Interviewer: What surface of the target does this minibinder cover?

Designer: A largely hydrophobic sheet face and its exposed edge, on an H-type lectin domain-containing protein from Pseudomonadota. The binder's second helix lies across the face, and its third strand meets the edge. All structures and binding outcomes here are computed predictions, not assay measurements.

Interviewer: The target sequence is: MEKKIGDSDFPMMVYGSIDKNGRITSGSNFSCHRESNGTYRIVFSLPFSEAPAVVGSQTNFGSMGESTLDQITFPFVYKDSCTVLTGGSSGSAEDRSFSFIALGPMGR

The 77-residue starting binder is: MSELDKLKVTEERELGDKSLTIRFFVENPKTGKKRIITATQPKAFVDSPDLERRLEYAKLAAKIKFLLDEEGYFDRN

What does p.Ala61Trp/p.Glu71Val do to the binder?

Designer: It scores far below the start, with no reliable bound arrangement. Binder Ala61 nestles against target Val55 and Leu103, whereas Glu71 has no lasting partner. Tryptophan probably cannot fit where alanine does, though the swaps are not separated.

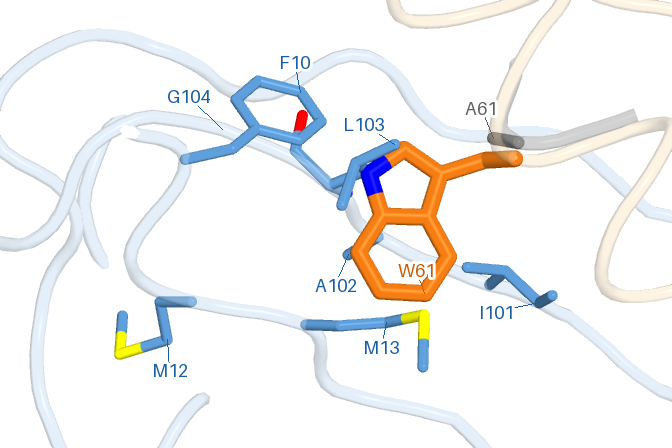
Binder p.Ala61Trp is overlaid on the earlier pose near target Met13, Ile101 and Leu103, with the old side chain gray, the new orange and the target blue. Dashes in these pictures mark polar contacts in a single prediction; the discussion ignores those that don't recur across predictions.

Interviewer: And p.Ser2Asp/p.Lys34Glu/p.Leu68Ile?

Designer: This mutant scores level with the parent sequence, meaning the best design so far, which only an improvement replaces. Binder Leu68 rests on target Tyr15, while isoleucine just grazes target Ile101. Binder positions 2 and 34 have little or no contact to lose.

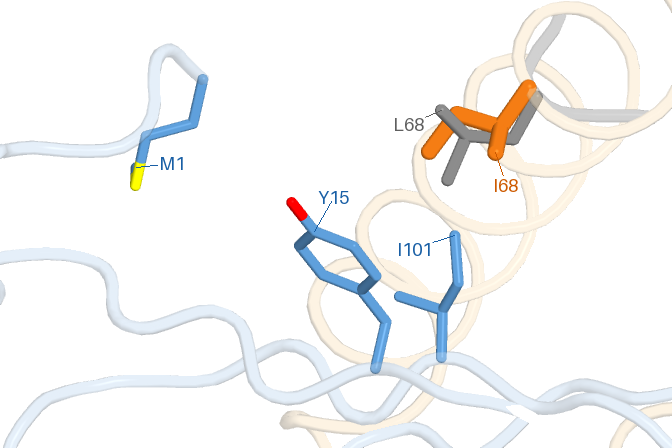
Binder p.Leu68Ile is shown with target Met1, Tyr15 and Ile101.

Interviewer: What about p.Leu4Tyr/p.Asp69Asn?

Designer: Predicted binding hardly changes. Binder position 4 stays off the interface, and position 69 brushes target Ser99 as either acid or amide, so its charge seems dispensable.

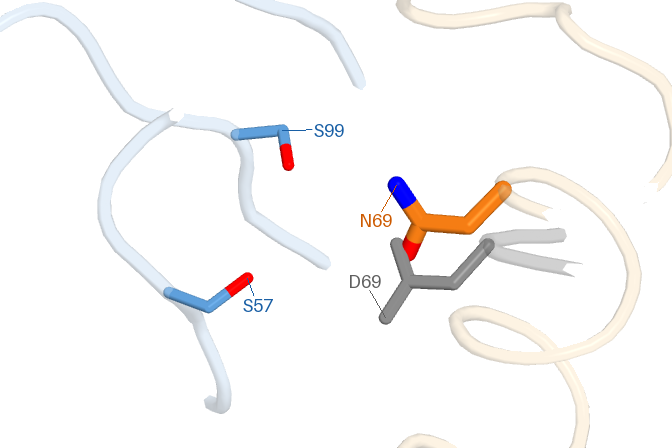
Binder p.Asp69Asn appears beside target Ser57 and Ser99.

Interviewer: How does p.Lys18Asn/p.Arg35Ser fare?

Designer: It is predicted to improve binding, and both swaps enter the parent sequence. They remove positive charges from a binder loop and the third strand. Neither position steadily touches the target before or after, so contacts don't explain the gain.

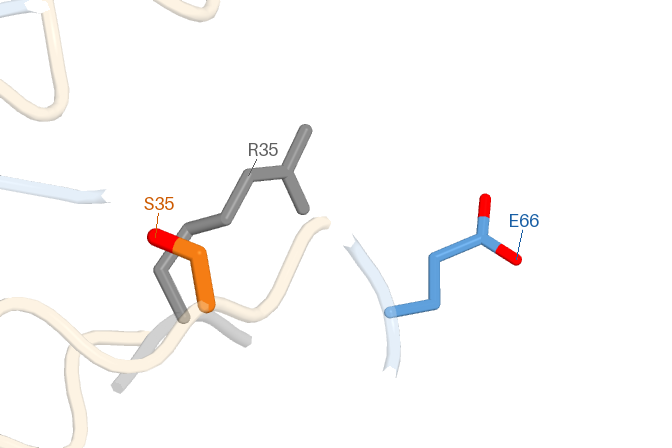
Binder p.Arg35Ser is shown with target Glu66.

Interviewer: What happens with p.Lys65Met/p.Leu68Ala?

Designer: A large predicted loss. Binder Lys65 lies against target Gly56 and Ile101 and hydrogen-bonds to Ser57 and Ser99. Methionine occupies that site without those bonds. Binder Ala68 no longer reaches target Tyr15, and binder Phe74 leaves target Ser17. Since isoleucine at 68 gives up Tyr15 without evident cost, I suspect the missing lysine bonds most.

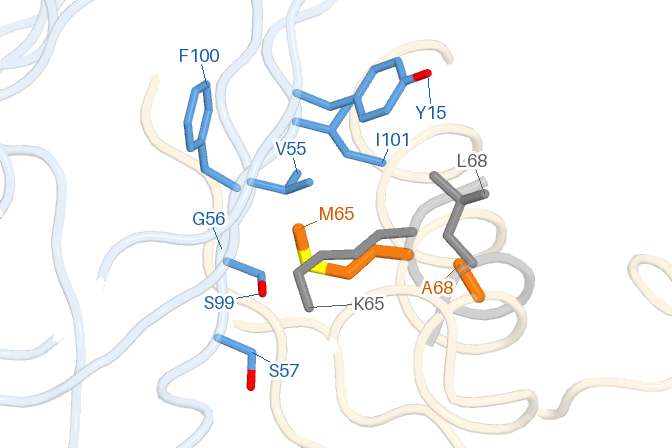
Binder p.Lys65Met/p.Leu68Ala appears with target Tyr15, Ser57, Ser99 and Ile101.

Interviewer: And p.Asp50Lys/p.Arg54Gln?

Designer: It scores about the same as the parent sequence. Binder Lys50 gains a salt bridge to target Glu50 as position 54 loses one. Glutamine there still hydrogen-bonds to the target backbone, at Ala51 and Pro52. One bridge may simply replace the other.

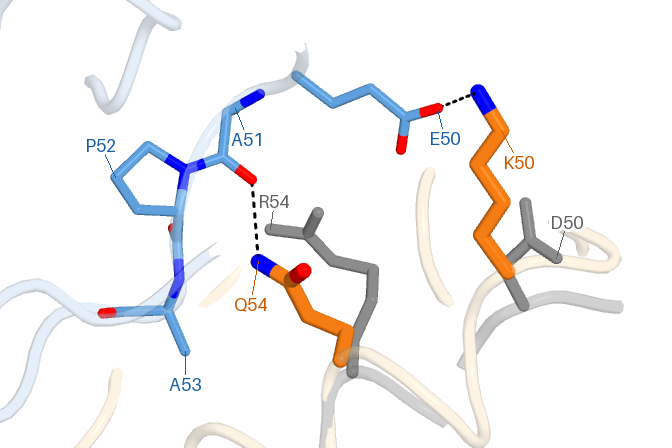
Binder p.Asp50Lys/p.Arg54Gln is shown along target Glu50 to Ala53.

Interviewer: What does p.Ile37Leu/p.Lys65Arg do?

Designer: It is predicted to impair binding severely, leaving the binder's placement uncertain. In the parent sequence, Ile37 sits against target Val55 and Lys65 bonds to two target serines. Leucine branches differently and arginine has a broader tip, so these conservative swaps may spoil a close fit.

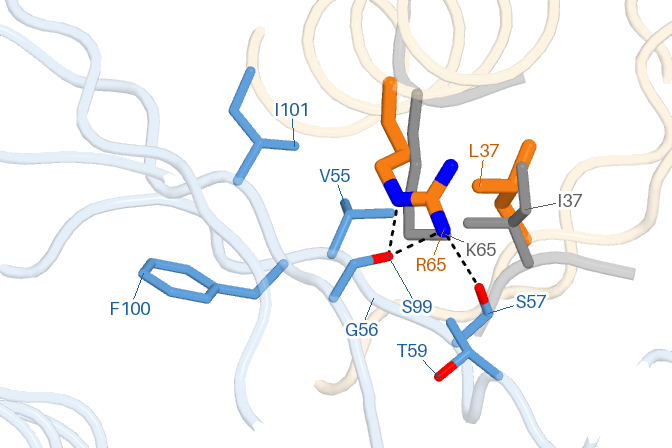
Binder p.Ile37Leu/p.Lys65Arg appears with target Val55, Ser57 and Ser99.

Interviewer: How about p.Ala61His/p.Phe74Trp?

Designer: This mutant scores far below the parent sequence and yields no dependable complex. Binder Ala61 faces target Val55, Ile101 and Leu103, while binder Phe74 covers target Tyr15, Gly16, Ser17 and Ser99. Both swaps add bulk. Crowding at 61 would fit the earlier tryptophan result, but position 74 could contribute.

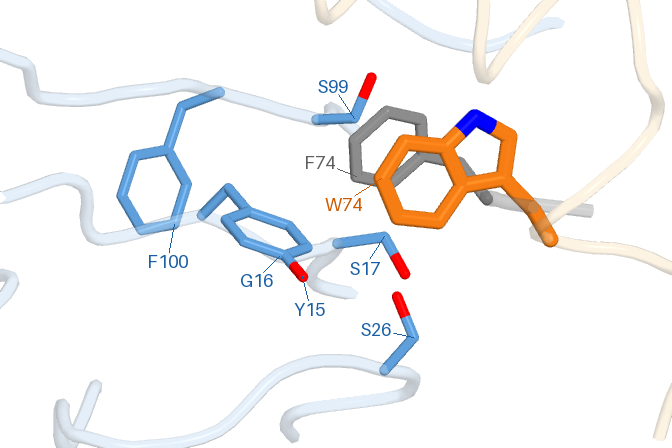
Binder p.Phe74Trp is overlaid on the earlier pose near target Tyr15, Gly16, Ser17 and Ser99.

Interviewer: And p.Arg54Trp/p.Tyr57His/p.Lys65Arg?

Designer: The predicted loss is large, and no trustworthy pose emerges. Tryptophan cannot reproduce binder Arg54's salt bridge to target Glu50, and histidine offers less surface than binder Tyr57 spreads over target Leu103, Gly104 and Pro105. Arginine at 65 again accompanies a collapse, though never as a lone swap.

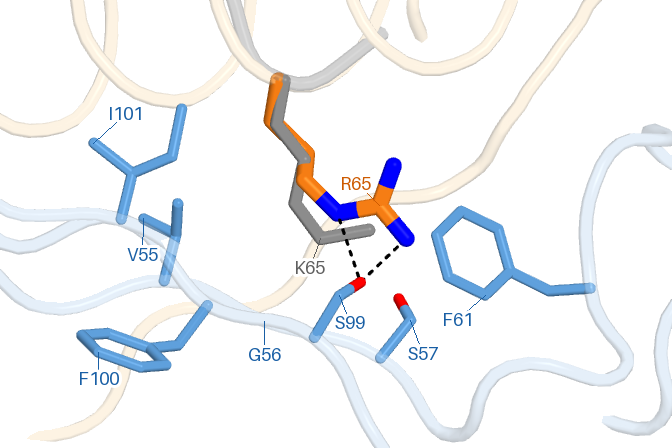
Binder p.Lys65Arg is shown with target Gly56, Ser57, Ser99 and Ile101.

Interviewer: What comes of p.Thr10Ser/p.Ser19Val/p.Ala39Gly?

Designer: A predicted gain, so all three are carried forward. Val19, on the binder's second strand, meets target Pro75, where serine had no stable contact. Binder position 10 remains unengaged, and 39 still skims target Val54 and Val55. The new hydrophobic contact is a plausible cause, but it isn't isolated.

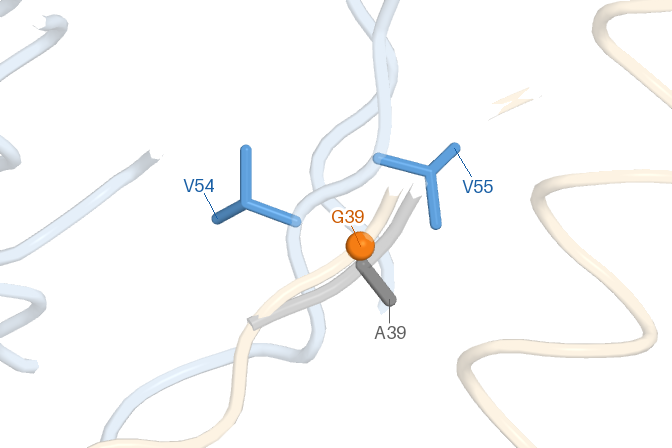
Binder p.Ala39Gly appears beside target Val54 and Val55.

Interviewer: What about p.Lys33Arg/p.Arg53Glu/p.Tyr73Ser?

Designer: It scores below the parent sequence. Reversing the charge at binder 53 removes a salt bridge to target Glu50. Serine at binder 73 loses tyrosine's contact with target Tyr15 and its hydrogen bond to the Gly27 backbone. Either loss could matter, while binder position 33 stays out of contact.

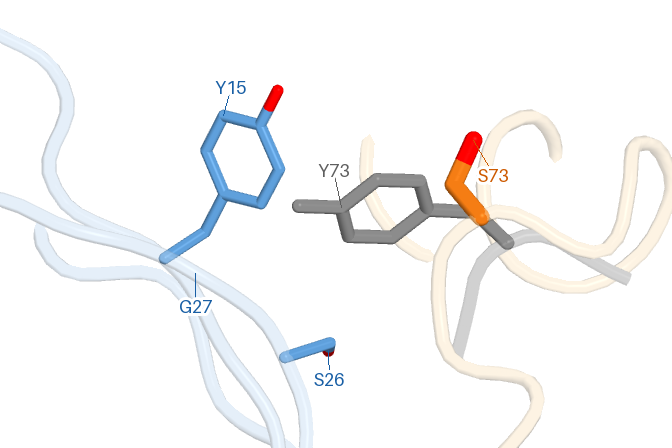
Binder p.Tyr73Ser is shown with target Tyr15, Ser26 and Gly27.

Interviewer: And p.Tyr57Glu/p.Lys65Glu/p.Arg76Leu?

Designer: That is predicted to impair binding greatly, with no credible docking. The binder loses Tyr57's ring over target Leu103 to Pro105, and Lys65's hydrogen-bond donor for target Ser57 and Ser99. Burying two acids there is probably costly. Binder Arg76 has only glancing contacts to give up.

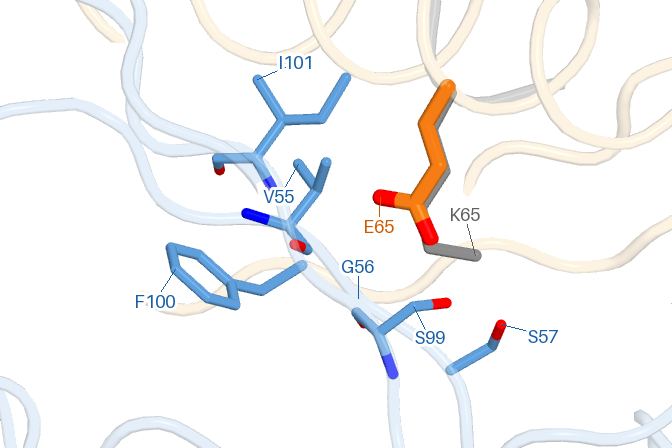
Binder p.Lys65Glu is overlaid on the earlier pose near target Ser57, Ser99 and Ile101.

Interviewer: How does p.Arg23Lys/p.Arg76Asn compare?

Designer: Predicted binding is essentially unchanged. Binder Lys23 just reaches target Gln71, and Asn76 drops arginine's faint contacts with target Thr25 and Ser26. Both changes look peripheral.

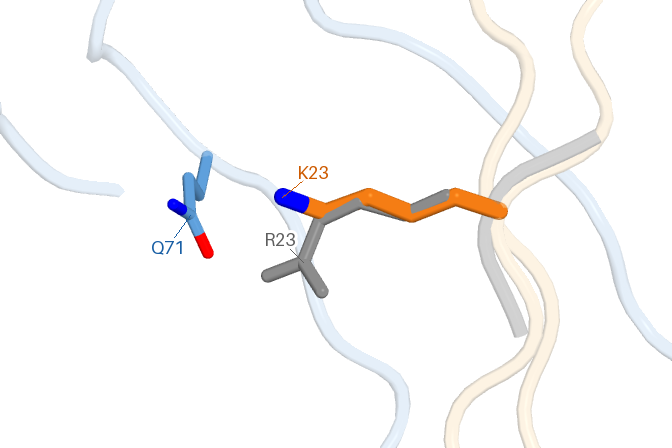
Binder p.Arg23Lys appears beside target Gln71.

Interviewer: What does p.Ile36Thr/p.Thr38His do?

Designer: It roughly ties with the parent sequence. Binder position 38 bonds to target Gly56 backbone to backbone, which presumably lets the side chain vary. Histidine adds contacts with target Gln71 and Ile72 without a net benefit, and binder position 36 still grazes target Ser57.

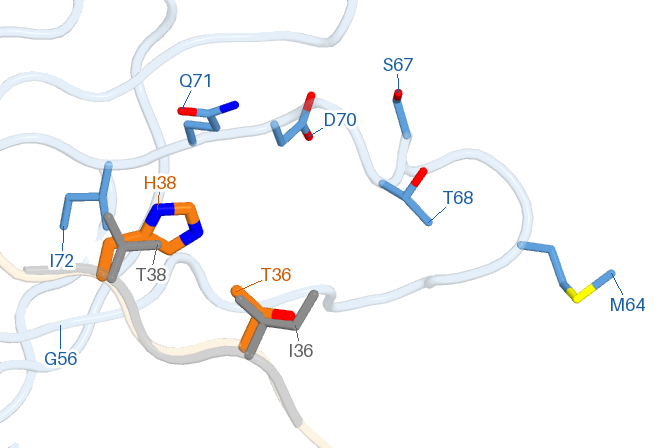
Binder p.Ile36Thr/p.Thr38His is shown with target Gly56, Met64, Gln71 and Ile72.

Interviewer: And p.Ile37Leu/p.Arg76Ile?

Designer: This is a predicted loss. Binder Leu37 still meets target Val55, and Ile76 finds target Phe61, but binder Ala61 loses target Ile101. Leucine may disturb the central packing. The drop is milder than when Leu37 comes with Arg65, adding to the suspicion of that arginine.

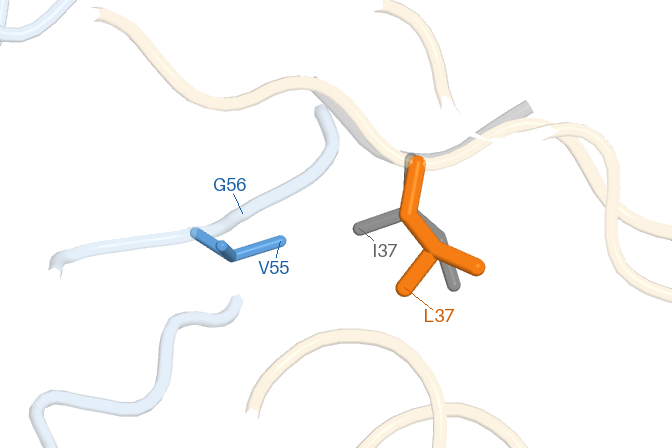
Binder p.Ile37Leu appears with target Val55 and Gly56.

Interviewer: What about p.Asp50Lys/p.Leu51Phe?

Designer: It scores above the parent sequence and replaces it. Binder Lys50 bridges to target Glu50, this time with binder Arg54 keeping its own bridge. Binder Arg53 pairs with target Asp9, although binder Val19 leaves target Pro75. Better charge matching is the likely explanation, but Phe51, with no steady target contact, could help indirectly.

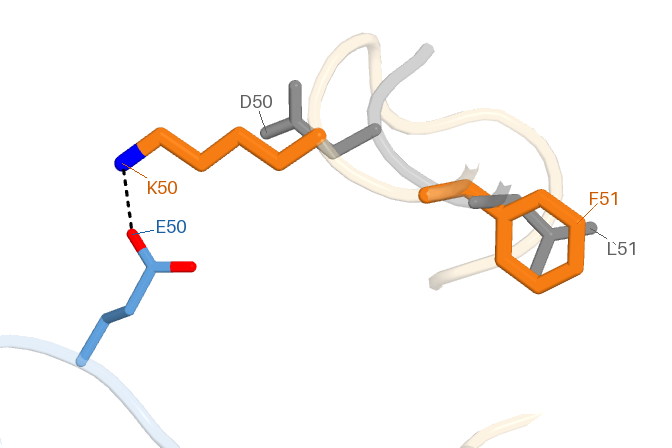
Binder p.Asp50Lys/p.Leu51Phe is shown with target Glu50.

Interviewer: How does p.Met1Gln/p.Arg76Asn fare?

Designer: It is predicted to impair binding. Neither binder position holds the target before or after, so direct contacts offer no explanation. Binder Tyr73 does lose its bond to target Gly27, perhaps through a loop shift, yet Asn76 is tolerated in an earlier mutant.

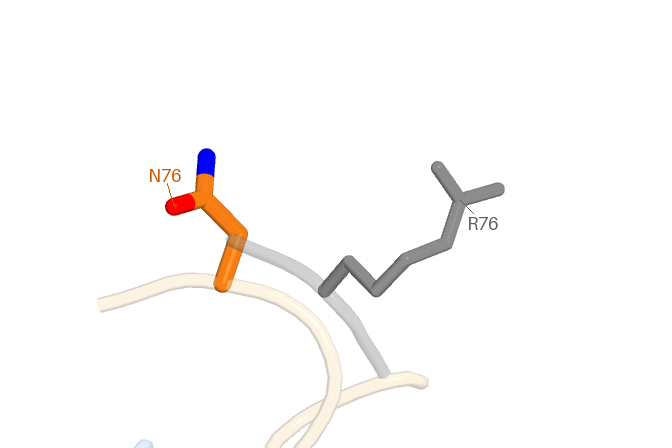
Binder p.Arg76Asn is shown with the old binder overlaid on the new pose and no target residue near enough to draw.

Interviewer: And p.Arg54Gln/p.Arg76Asn?

Designer: The mutant scores below the parent sequence. Binder Gln54 keeps hydrogen bonds to the target backbone but lacks the bridge to Glu50. Binder Leu68 also loses target Tyr15, and Tyr73 loses target Ser26 and Gly27. In the earlier tie, newly added Lys50 may offset a cost of Gln54, though here Asn76 could share the blame.

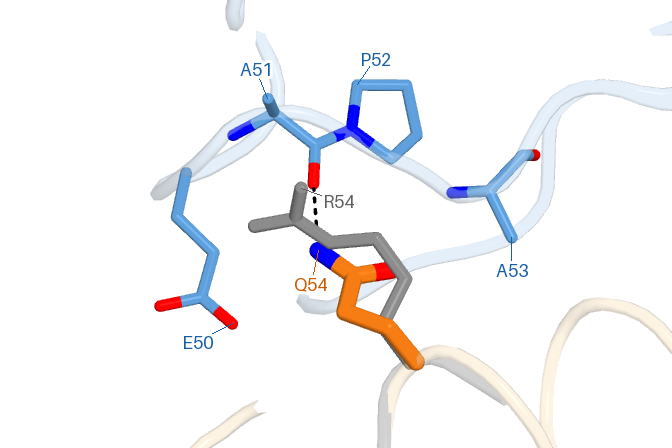
Binder p.Arg54Gln appears along target Glu50 to Ala53.

Interviewer: Which design comes out best overall?

Designer: The one carrying p.Thr10Ser/p.Lys18Asn/p.Ser19Val/p.Arg35Ser/p.Ala39Gly/p.Asp50Lys/p.Leu51Phe. It scores far above the start, with a confidently predicted interface.

Its sequence is: MSELDKLKVSEERELGDNVLTIRFFVENPKTGKKSIITGTQPKAFVDSPKFERRLEYAKLAAKIKFLLDEEGYFDRN

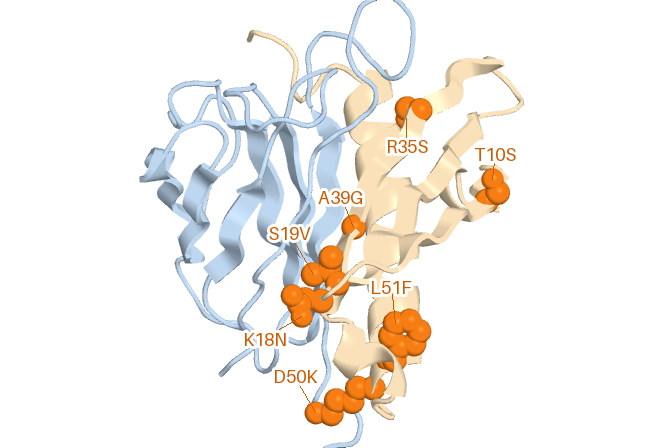
The final complex shows the target in pale blue and the binder in pale orange, with side chains that differ from the start as orange spheres.

Interviewer: What does this target want from a binder?

Designer: The predictions favor a closely fitting helix over the target's Met13, Val55, Ile101 and Leu103 patch. On the binder, that means small Ala61, aromatic Tyr57, and Lys65 reaching target Ser57 and Ser99. Hydrophobic Leu60 and Ile64 complete that binder face, though neither is varied.

Along the sheet edge, they favor binder Ile37 against target Val55 and a backbone bond from binder 38 to target Gly56, with either threonine or histidine. Binder Thr40 adds a bond to the backbone of target Phe74. At one end of the helix, the binder's aromatic Tyr73 and Phe74 cover target Tyr15. At the other, its positive Lys50, Arg53 and Arg54 meet target Glu50 and Asp9.

They disfavor bulk at binder 61, replacing Lys65 even with arginine, leucine at 37, losing the tyrosines at 57 and 73, and removing positive charge beside the target's acids. Each of those warnings is an inference from swaps made in combination.